The site this binder must cover makes two demands at once. One stretch is crowded with acidic side chains, which call for positive charge. Beside it lie exposed aromatic and aliphatic surfaces, which call for close, greasy contact. A binder has to satisfy both without letting one spoil the other.

The target is a DUF4265 domain-containing protein from Pseudovibrio. Every structure and every binding effect described here is computed; none has been measured.

Target sequence: MTSPRDIFEISLPLNPQDWHGYTSEQVWASAVGDGRYKLENTPFFAHGLALGDVVRARKSKGKLLFEAVMTPSGHATYRIIIEDEASPEEVNQFWGRLDALGCTCEDIEGDLPLFSIDVPPGIDLDTVRARLQEGEDYGVWSFEEACCPA

Starting binder: QRPFDIMEYRDRVREYRRFLRDFLRRNRDLDAEELLEELREIFRRHGFRLGVQIDDDGDIRIYIRRRSGGSEAWERFFDLLDRVKDRLRRLL

In silico complex, binder last:
């Protein structure tokens, strides 16, 4: 069939009372053994999770269900929702400031103009927040902090 | 050299996910594992991570992630997509 699977999907529980209304989202992860997985993308809705975290998950009804963060990676997670009135040029101007710091992003597939943002360890989070705030103040996006390392 | 364009990147990633999903769906008899491993390596060499999962029901899920920001590798993204499309065409 296949070589050992390189990537898996883990179901993250969400509170449907939050603004998005969803009960779960899927995140990609690689297996590291003993029911533990390393996150391979940056979640779009869940809080307290970041790229590279090692998490515990269990099988249930053919799915992998998230249980706990075992080893935080030191990455941070932010999100932006692009405002309808923002031009692509404006969005790129403000995103360029985060890209220059080393941040990366992932696009949520579908109609929601949401990106999840990864901040690798070692980048000054006060600076990241300031760059995000500049875009929000200008009106190109709203942002939230979803995971900040201690 | 042009700066990273998040909106163009999004559009191209979405376009490529559709292309690869459609290719794999149309070619379900193809033994895809060697091909997918080759594609993963091509992406890795260009600073990207490619994930493809085909479940038992035939559903295909694809993700593409740029591995680091601030990299000049962004300019190679379009070349990467073109090379992948050419590789897939040679299989037909």
């Amino acid at each position: 069939m296949t070589s050992p699977r390189d990537i898996f999907e883990i179901s993250l529980p969400l509170n449907p009372q939050d603004w998005h209304g969803y009960t779960s989202e899927q995140v990609w992860a690689s297996a590291v053994g003993d029911g533990r997985y390393k996150l391979e993308n940056t979640p779009f809705f869940a809080h307290g999770l970041a790229l590279g975290d090692v998490v515990r998950a269990r099988k249930s009804k053919g799915k992998l269900l998230f249980e706990a963060v075992m080893t935080p990676s030191g990455h941070a997670t932010y999100r932006i929702i692009i405002e309808d009135e923002a031009s692509p040029e404006e969005v790129n101007q403000f995103w360029g400031r985060l890209d220059a710091l080393g941040c990366t992003c992932e696009d949520i597939e579908g109609d929601l103009p949401l990106f999840s943002i990864d901040v690798p360890p070692g980048i000054d989070l006060d600076t990241v927040r300031a760059r995000l705030q500049e875009g929000e103040d200008y009106g190109v996006w709203s942002f939230e902090e979803a995971c900040c390392p201690a | 050299q042009r700066p990273f364009d998040i909106m163009e990147y999004r559009d191209r990633v979405r376009e490529y996910r559709r292309f690869l999903r459609d290719f794999l769906r149309r070619n379900r008899d193809l033994d895809a594992e060697e091909l997918l491993e080759e594609l993963r390596e091509i992406f890795r060499r260009h600073g990207f991570r490619l994930g493809v999962q085909i479940d038992d029901d035939g559903d295909i899920r694809i993700y593409i992630r740029r591995r680091s920001g601030g990299s000049e590798a962004w300019e190679r993204f379009f070349d990467l997509l073109d090379r992948v499309k050419d590789r897939l065409r040679r299989l037909l």

On the target, the acidic group includes E9, E40, D99, E106, D107 and E109, while W28, W95, V91 and F115 supply much of the nonpolar surface. The starting binder, a minibinder, meets them with a loop and first helix (F4 to R21) and two strands (R49 to R66). Each round below changes the parent sequence, meaning the best design so far. Try to answer before reading on.

Round 1: F4R

Binder F4 sits in the loop before helix 1 and packs on target W95 and D99. The replacement is F4R. Does a positive charge beside D99 make up for the lost aromatic ring?

Prediction: F4R is predicted to impair binding severely, and the parent sequence stays. R4 keeps only a hydrogen bond from its backbone to target N92. Binder R65 also loses its packing on E106. The likely reason is that a charged chain is a poor substitute for a ring against W95, and no salt bridge to D99 appears.

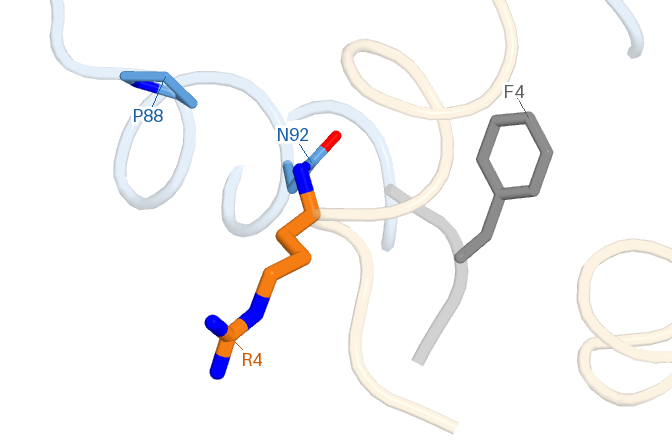
Close-up of F4R, the old binder laid onto the new pose, with target P88 and N92 drawn; the old side chain is gray, the new one orange and the target's residues blue. These views use one predicted model apiece and draw its polar contacts as dashes; the description keeps to bonds found in a majority of the models.

Round 2: I6Q/M7I/R61L

Three replacements arrive together. In helix 1, I6 packs on target W95, C105 and F115, and its backbone hydrogen-bonds to N92; M7 packs on P88 and V91. In strand 2, R61 packs on W28 and E9 and forms a salt bridge with E9. Can the interface absorb all three?

Prediction: The modelled interface deteriorates badly, and the parent sequence is unchanged. The binder is no longer placed reliably, so no new contacts can be read. Putting polar Q6 on a nonpolar patch and removing the charge facing E9 both look unfavorable, but the round cannot divide the blame.

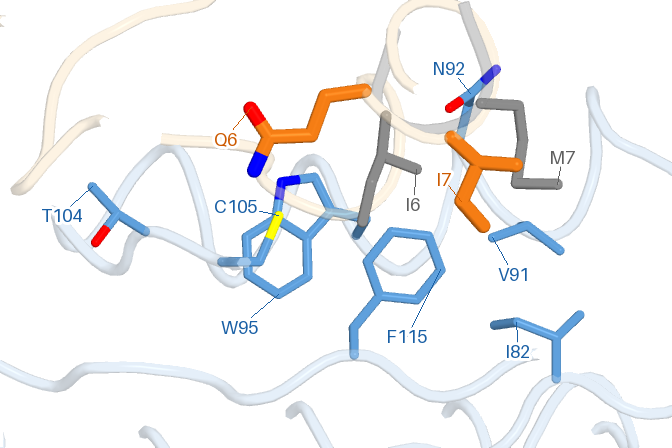
Close-up of I6Q and M7I, the variant laid onto the earlier design's pose, with target I82, V91, N92, W95, T104, C105 and F115 drawn.

Round 3: R10K/R14H/S68V

R10 in helix 1 packs on target D107 and F115. One turn on, R14 packs on D107, forms a salt bridge with it, and hydrogen-bonds to the backbone of I108 and G110. S68, in a loop, only grazes T104. What follows from R10K/R14H/S68V?

Prediction: The set is strongly disfavored by the calculation, so the parent sequence stands. Again the pose is too uncertain to give contacts. Weakening the positive charge at position 14, opposite D107, is a plausible factor, though the three effects remain tangled.

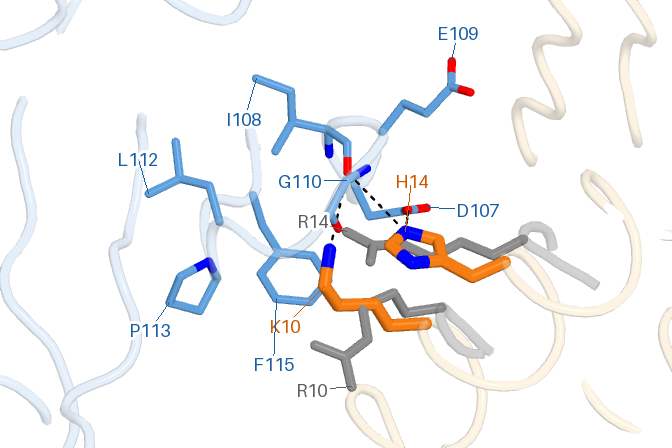
Close-up of R14H and R10K, with target D107, I108, E109, G110, L112, P113 and F115 drawn.

Round 4: R10H

Now R10 changes alone. It packs on target D107 and F115, and histidine could in principle serve both neighbors. Does R10H hold the site?

Prediction: Predicted affinity falls steeply; the parent sequence is kept. Yet H10 still packs on D107 and F115 and gains a hydrogen bond to D107. The only listed loss is elsewhere, where F4 no longer packs on D99. These contacts do not explain so large a drop. Histidine usually carries less positive charge than arginine, which may matter in so acidic a place.

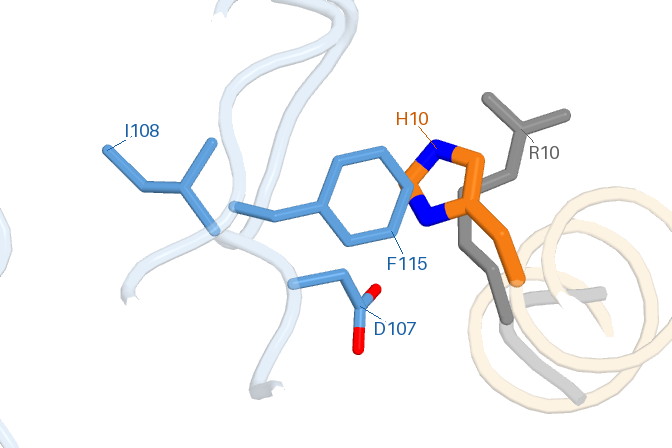
Close-up of R10H, with target D107, I108 and F115 drawn.

Round 5: F4V

Return to F4, packed on target W95 and D99. F4V stays nonpolar but is much smaller. Is greasiness enough, or does size count?

Prediction: F4V is predicted to impair binding, by a clear margin though less than F4R, and is not carried forward. V4 touches D99 but no longer W95. R65 loses its packing on E106, and R66 its salt bridge with D99. Valine is probably too small to replace the ring's contact with W95.

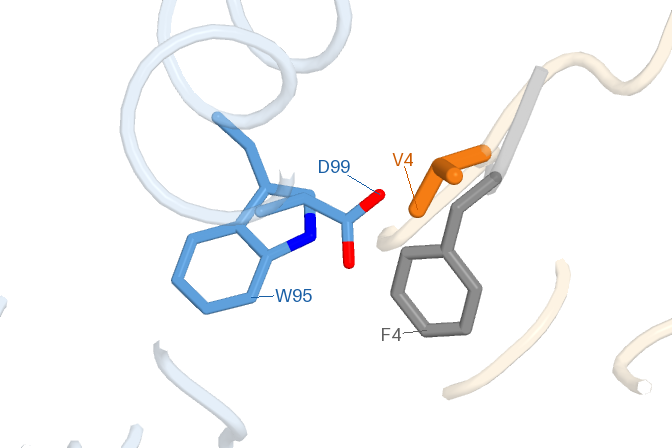
Close-up of F4V, with target W95 and D99 drawn.

Round 6: R14L

R14 packs on target D107, pairs with its charge, and hydrogen-bonds to the backbone of I108 and G110. R14L keeps some bulk but removes the charge. Which property matters here?

Prediction: Predicted affinity decreases greatly, leaving the parent sequence in place. L14 makes only marginal contact with D107, I108, E109 and G110, and F4 loses its packing on D99. An uncharged side chain cannot form a salt bridge with D107, which is the likely core of the loss.

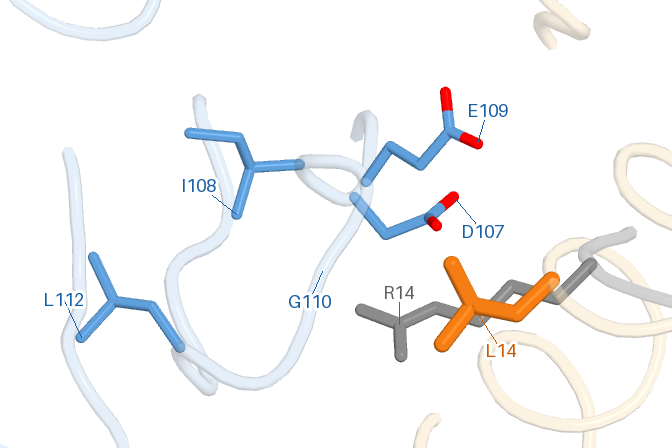
Close-up of R14L, with target D107, I108, E109, G110 and L112 drawn.

Round 7: M7V/G51F/Q53S

M7 packs on target P88 and V91. In strand 1, G51 has no steady contact with the target, while Q53 packs on W28. The replacements are M7V/G51F/Q53S: two side chains shrink and one grows. What is the net effect?

Prediction: The modelled interface improves clearly, and all three replacements enter the parent sequence. V7 still packs on P88 and V91, and S53 on W28. F51 now packs on I7, W28 and E40. R14 also gains packing on D111, and R65 on N41. The new aromatic contact at 51 is the most visible change and may well help, but the gain belongs to the trio until something separates them.

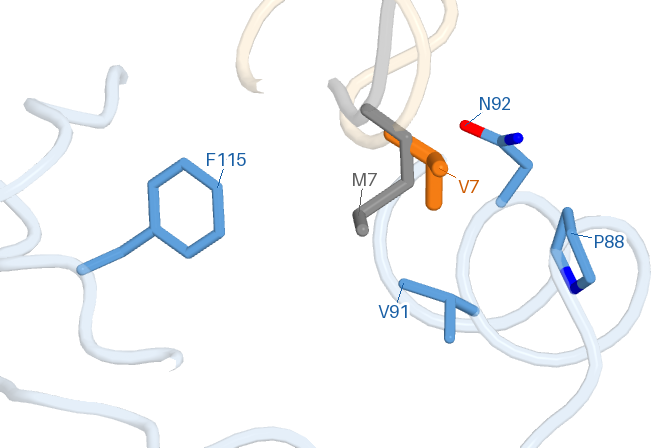
Close-up of M7V, with target P88, V91, N92 and F115 drawn.

Round 8: I62V

I62 lies in strand 2 and only brushes target E109. I62V trims it slightly. Does so small a change register?

Prediction: It is disfavored by the calculation, plainly rather than drastically, and I62 remains. V62 brushes E109 just as before, and R17 even gains a hydrogen bond to the backbone of D107. The contacts offer no explanation for the decline.

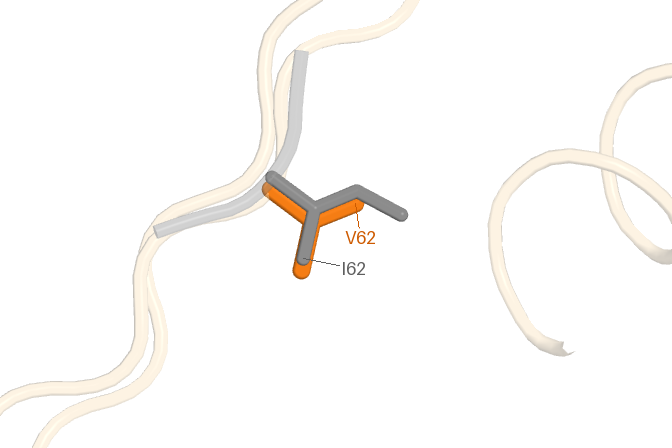
Close-up of I62V, with no target residue close enough to be drawn.

Round 9: F4V/F51Y/S68G

In the current parent sequence, F4 packs on target W95 and C105, F51 on I7, W28 and E40, and S68 grazes T104. The round combines F4V/F51Y/S68G. Can the binder tolerate all three?

Prediction: Predicted affinity falls heavily, and none is adopted. V4 touches D99 instead of W95 and C105; Y51 keeps all of F51's partners; G68 has no steady contact. Y9 gains packing on F115, but R14 loses D111, R49 its salt bridge with E40, and R65 its packing on N41. Losing the ring at 4 probably contributes, as F4V was unfavorable alone; the shares of F51Y and S68G are unknown.

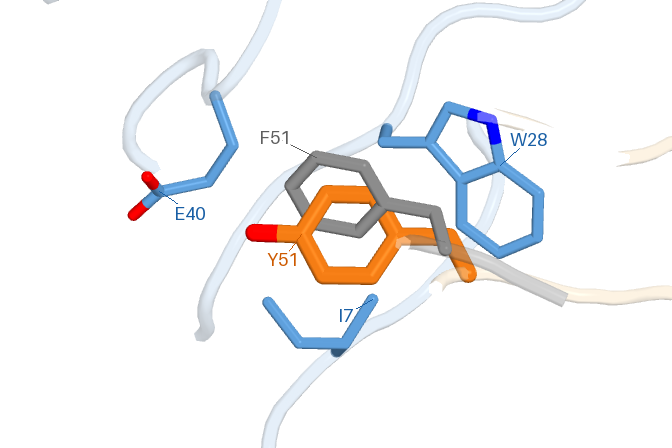
Close-up of F51Y, with target I7, W28 and E40 drawn.

Round 10: Y63S

Y63, in strand 2, packs on target W28 and F44. Y63S exchanges an aromatic ring for a small polar group. Is this another F4?

Prediction: Y63S is predicted to improve binding clearly, and S63 joins the parent sequence. S63 hydrogen-bonds to W28 and still packs on it, while R61 gains packing on W28. The contact with F44 goes. A smaller residue may leave room for R61 to share the tryptophan.

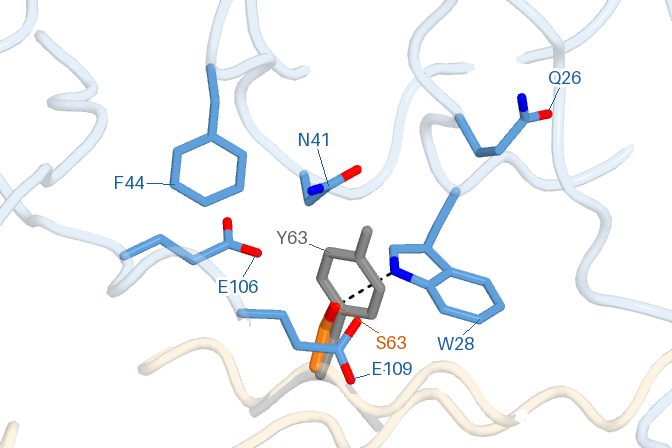
Close-up of Y63S, with target Q26, W28, N41, F44, E106 and E109 drawn.

Round 11: R14I/D56E/R66V

R14 now packs on target D107 and D111, forms a salt bridge with D107, and hydrogen-bonds to the backbone of L112. R66 forms a salt bridge with D99. D56, in a loop, has no steady contact. What does R14I/D56E/R66V do?

Prediction: The modelled interface deteriorates clearly, and the parent sequence holds. None of the three new residues makes steady contact. R10 partly compensates, hydrogen-bonding to the backbone of G110 and L112 and packing on P113, but R17 loses its hydrogen bond to the backbone of I108, and I62 its backbone hydrogen bond to E109. Two salt bridges to acidic residues vanish, a likely cost that cannot be split between them.

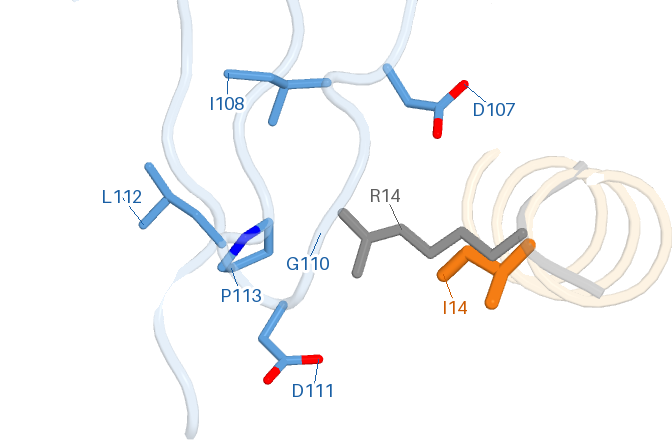
Close-up of R14I, with target D107, I108, G110, D111, L112 and P113 drawn.

Round 12: I62V

The earlier I62V is tried again, now beside S63. In this parent sequence, the backbone of I62 hydrogen-bonds to target E109. Does the new setting change the answer?

Prediction: Predicted affinity is essentially unchanged, so I62 is retained. V62 keeps the same backbone hydrogen bond, which does not depend directly on the side chain. The same replacement can evidently score differently in a different parent sequence.

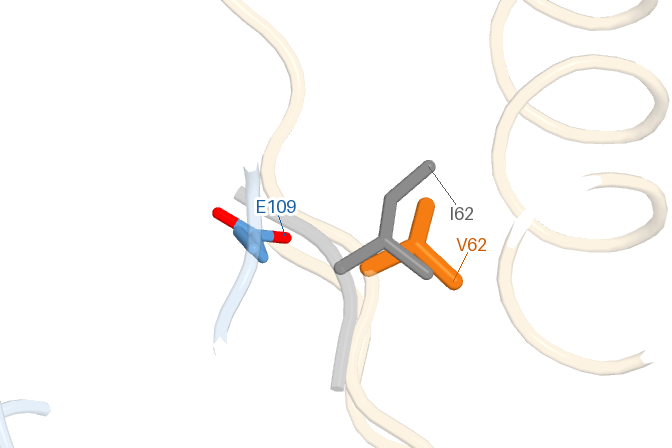
Close-up of I62V, with target E109 drawn.

Round 13: D56E

D56 has no steady contact with the target. D56E keeps the negative charge and lengthens the side chain. Should it matter?

Prediction: The calculation favors neither version, and D56 stays. E56 has no steady contact either. A charge-preserving change away from the interface plausibly has little effect.

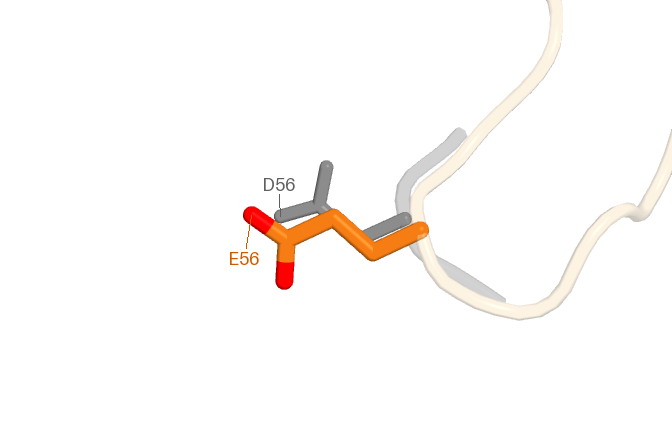
Close-up of D56E, with no target residue close enough to be drawn.

Round 14: L50V

L50, in strand 1, also lacks steady contact with the target. L50V is another modest trim. Is it as harmless as it looks?

Prediction: L50V is predicted to impair binding severely and is rejected. V50 makes no steady contact, and the one listed loss is D5's packing on target N92. That hardly accounts for the size of the effect, and its cause stays open.

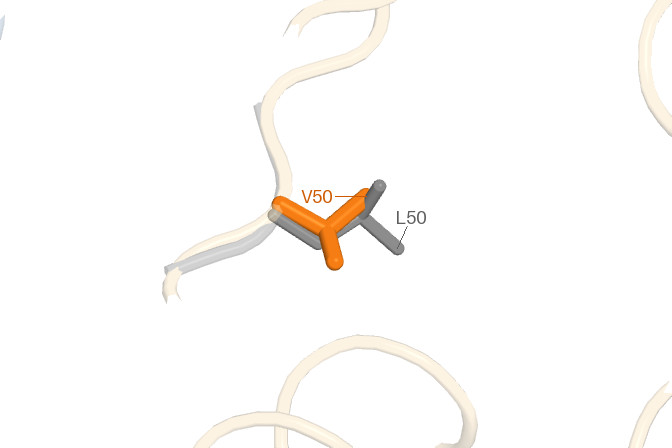
Close-up of L50V, with no target residue close enough to be drawn.

Round 15: R65Y

R65, in strand 2, packs on target N41 and L51, and its side chain hydrogen-bonds to the backbone of E40. R65Y offers a ring instead. Is that a fair exchange?

Prediction: Predicted affinity decreases plainly, and R65 is kept. Y65 packs on N41 and E106 but loses L51 and the hydrogen bond to E40. Giving up positive charge near acidic E40 and E106 is a likely disadvantage.

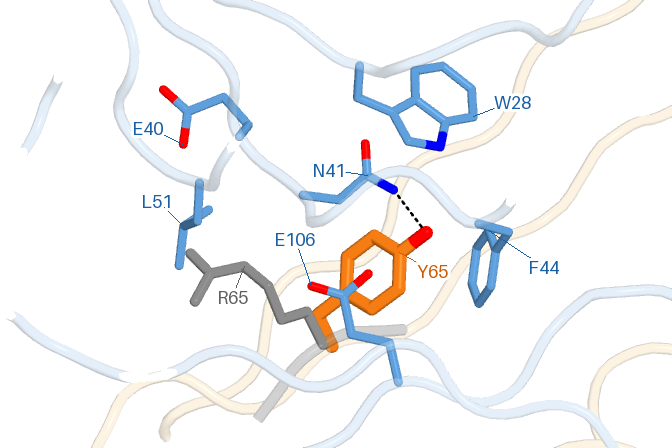
Close-up of R65Y, with target W28, E40, N41, F44, L51 and E106 drawn.

Round 16: R10H/V13N/D56E

R10 packs on target D107 and F115, V13 barely reaches D107, and D56 has no steady contact. The replacements are R10H/V13N/D56E. Does the newer parent sequence accept H10 in this company?

Prediction: The set is strongly disfavored by the calculation, and the parent sequence survives intact. The pose is unreliable, so the new contacts cannot be described. R10H was also highly unfavorable alone and D56E neutral, so H10 is a reasonable suspect; V13N is never isolated.

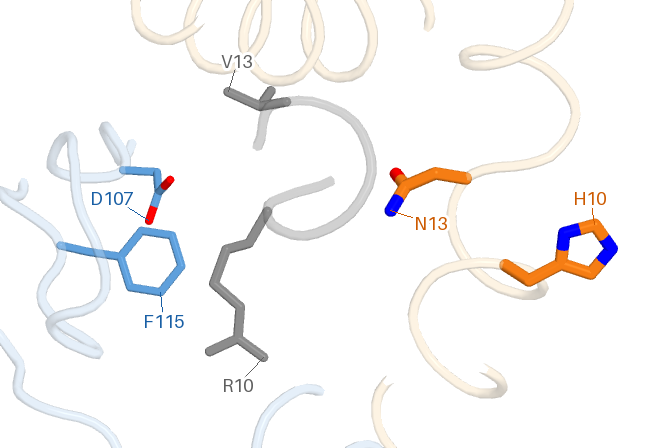
Close-up of R10H and V13N, the variant laid onto the earlier design's pose, with target D107 and F115 drawn.

Round 17: F4S

F4 packs on target W95 and C105. Serine worked at position 63, so does F4S work here?

Prediction: F4S is predicted to impair binding clearly, and F4 remains. S4 packs on D99 and hydrogen-bonds to it, but W95 and C105 are lost. V7 gains a backbone hydrogen bond to N92 and Y9 packs on F115, evidently without making up the difference. A small polar residue probably cannot replace the nonpolar contact with W95.

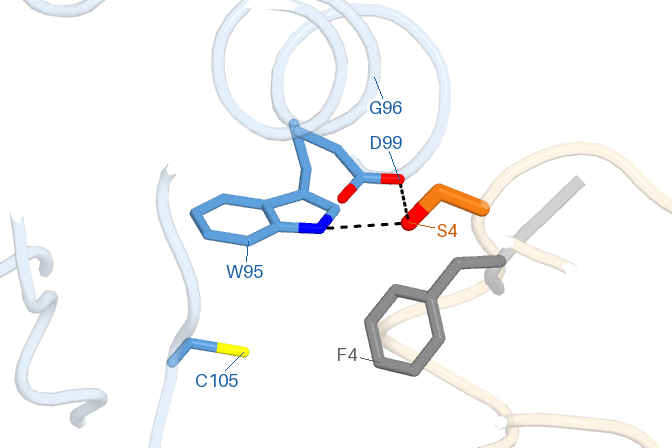
Close-up of F4S, with target W95, G96, D99 and C105 drawn.

Round 18: F4L/R17E/R61I

F4 packs on target W95 and C105. R17 forms a salt bridge with D107, hydrogen-bonds to the backbone of I108 and packs on E109. R61 forms a salt bridge with E9, hydrogen-bonds to the backbone of Q26, and packs on Q26 and W28. What becomes of F4L/R17E/R61I?

Prediction: Predicted affinity falls drastically, and the parent sequence is not altered. No trustworthy pose emerges. R17E places negative charge near D107 and E109, where repulsion is likely, but the round cannot rank the three replacements.

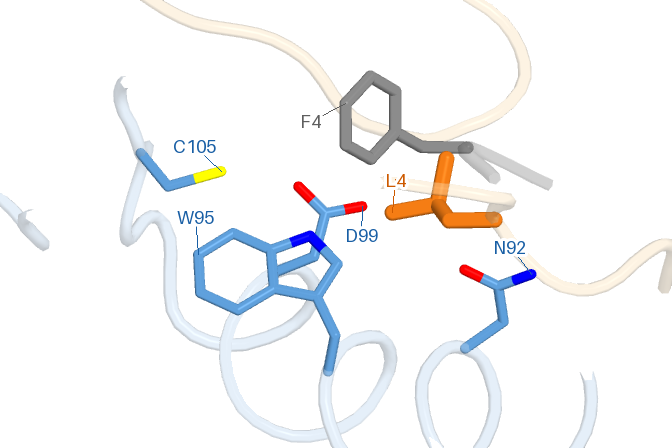
Close-up of F4L, with target N92, W95, D99 and C105 drawn.

The overall best is therefore the parent sequence left by Y63S, which combines M7V, G51F, Q53S and Y63S. It is predicted to bind far better than the starting design.

Final binder: QRPFDIVEYRDRVREYRRFLRDFLRRNRDLDAEELLEELREIFRRHGFRLFVSIDDDGDIRISIRRRSGGSEAWERFFDLLDRVKDRLRRLL

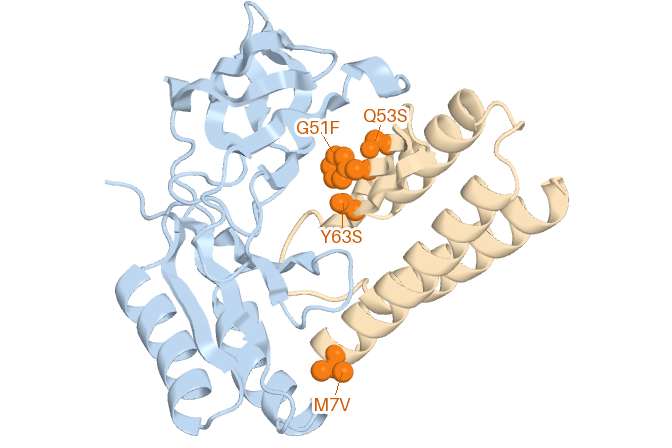
The whole final complex, with the target pale blue, the binder pale orange, and the side chains that differ from the start shown as orange spheres.

What this target wants from a binder

At position 4, the predictions favor phenylalanine against target W95. Arginine, valine and serine each do worse alone, and leucine appears only in a failed combination. Nearby, I6 and V7 cover nonpolar surface, although neither has been tested by itself.

Facing the acidic stretch, the predictions favor arginine at 10, 14 and 65. R14 has the clearest rationale, its salt bridge with D107. The case for R10 rests on outcome more than on visible contacts. R17, R61 and R66 also pair with acidic residues, but their replacements came only in groups, so their individual worth is uncertain. Removing or reversing these charges is best avoided.

Around target W28, bigger is not always better. Serine at 63 is favored over tyrosine on its own evidence. F51 and S53 arrived in a successful trio, so their separate value is unproven.

Finally, distance from the target is no guarantee of safety. D56E is neutral, while L50V is costly without touching the target at all. I62V shows that a verdict can shift with its surroundings, so the predictions favor retesting small changes whenever the parent sequence moves on.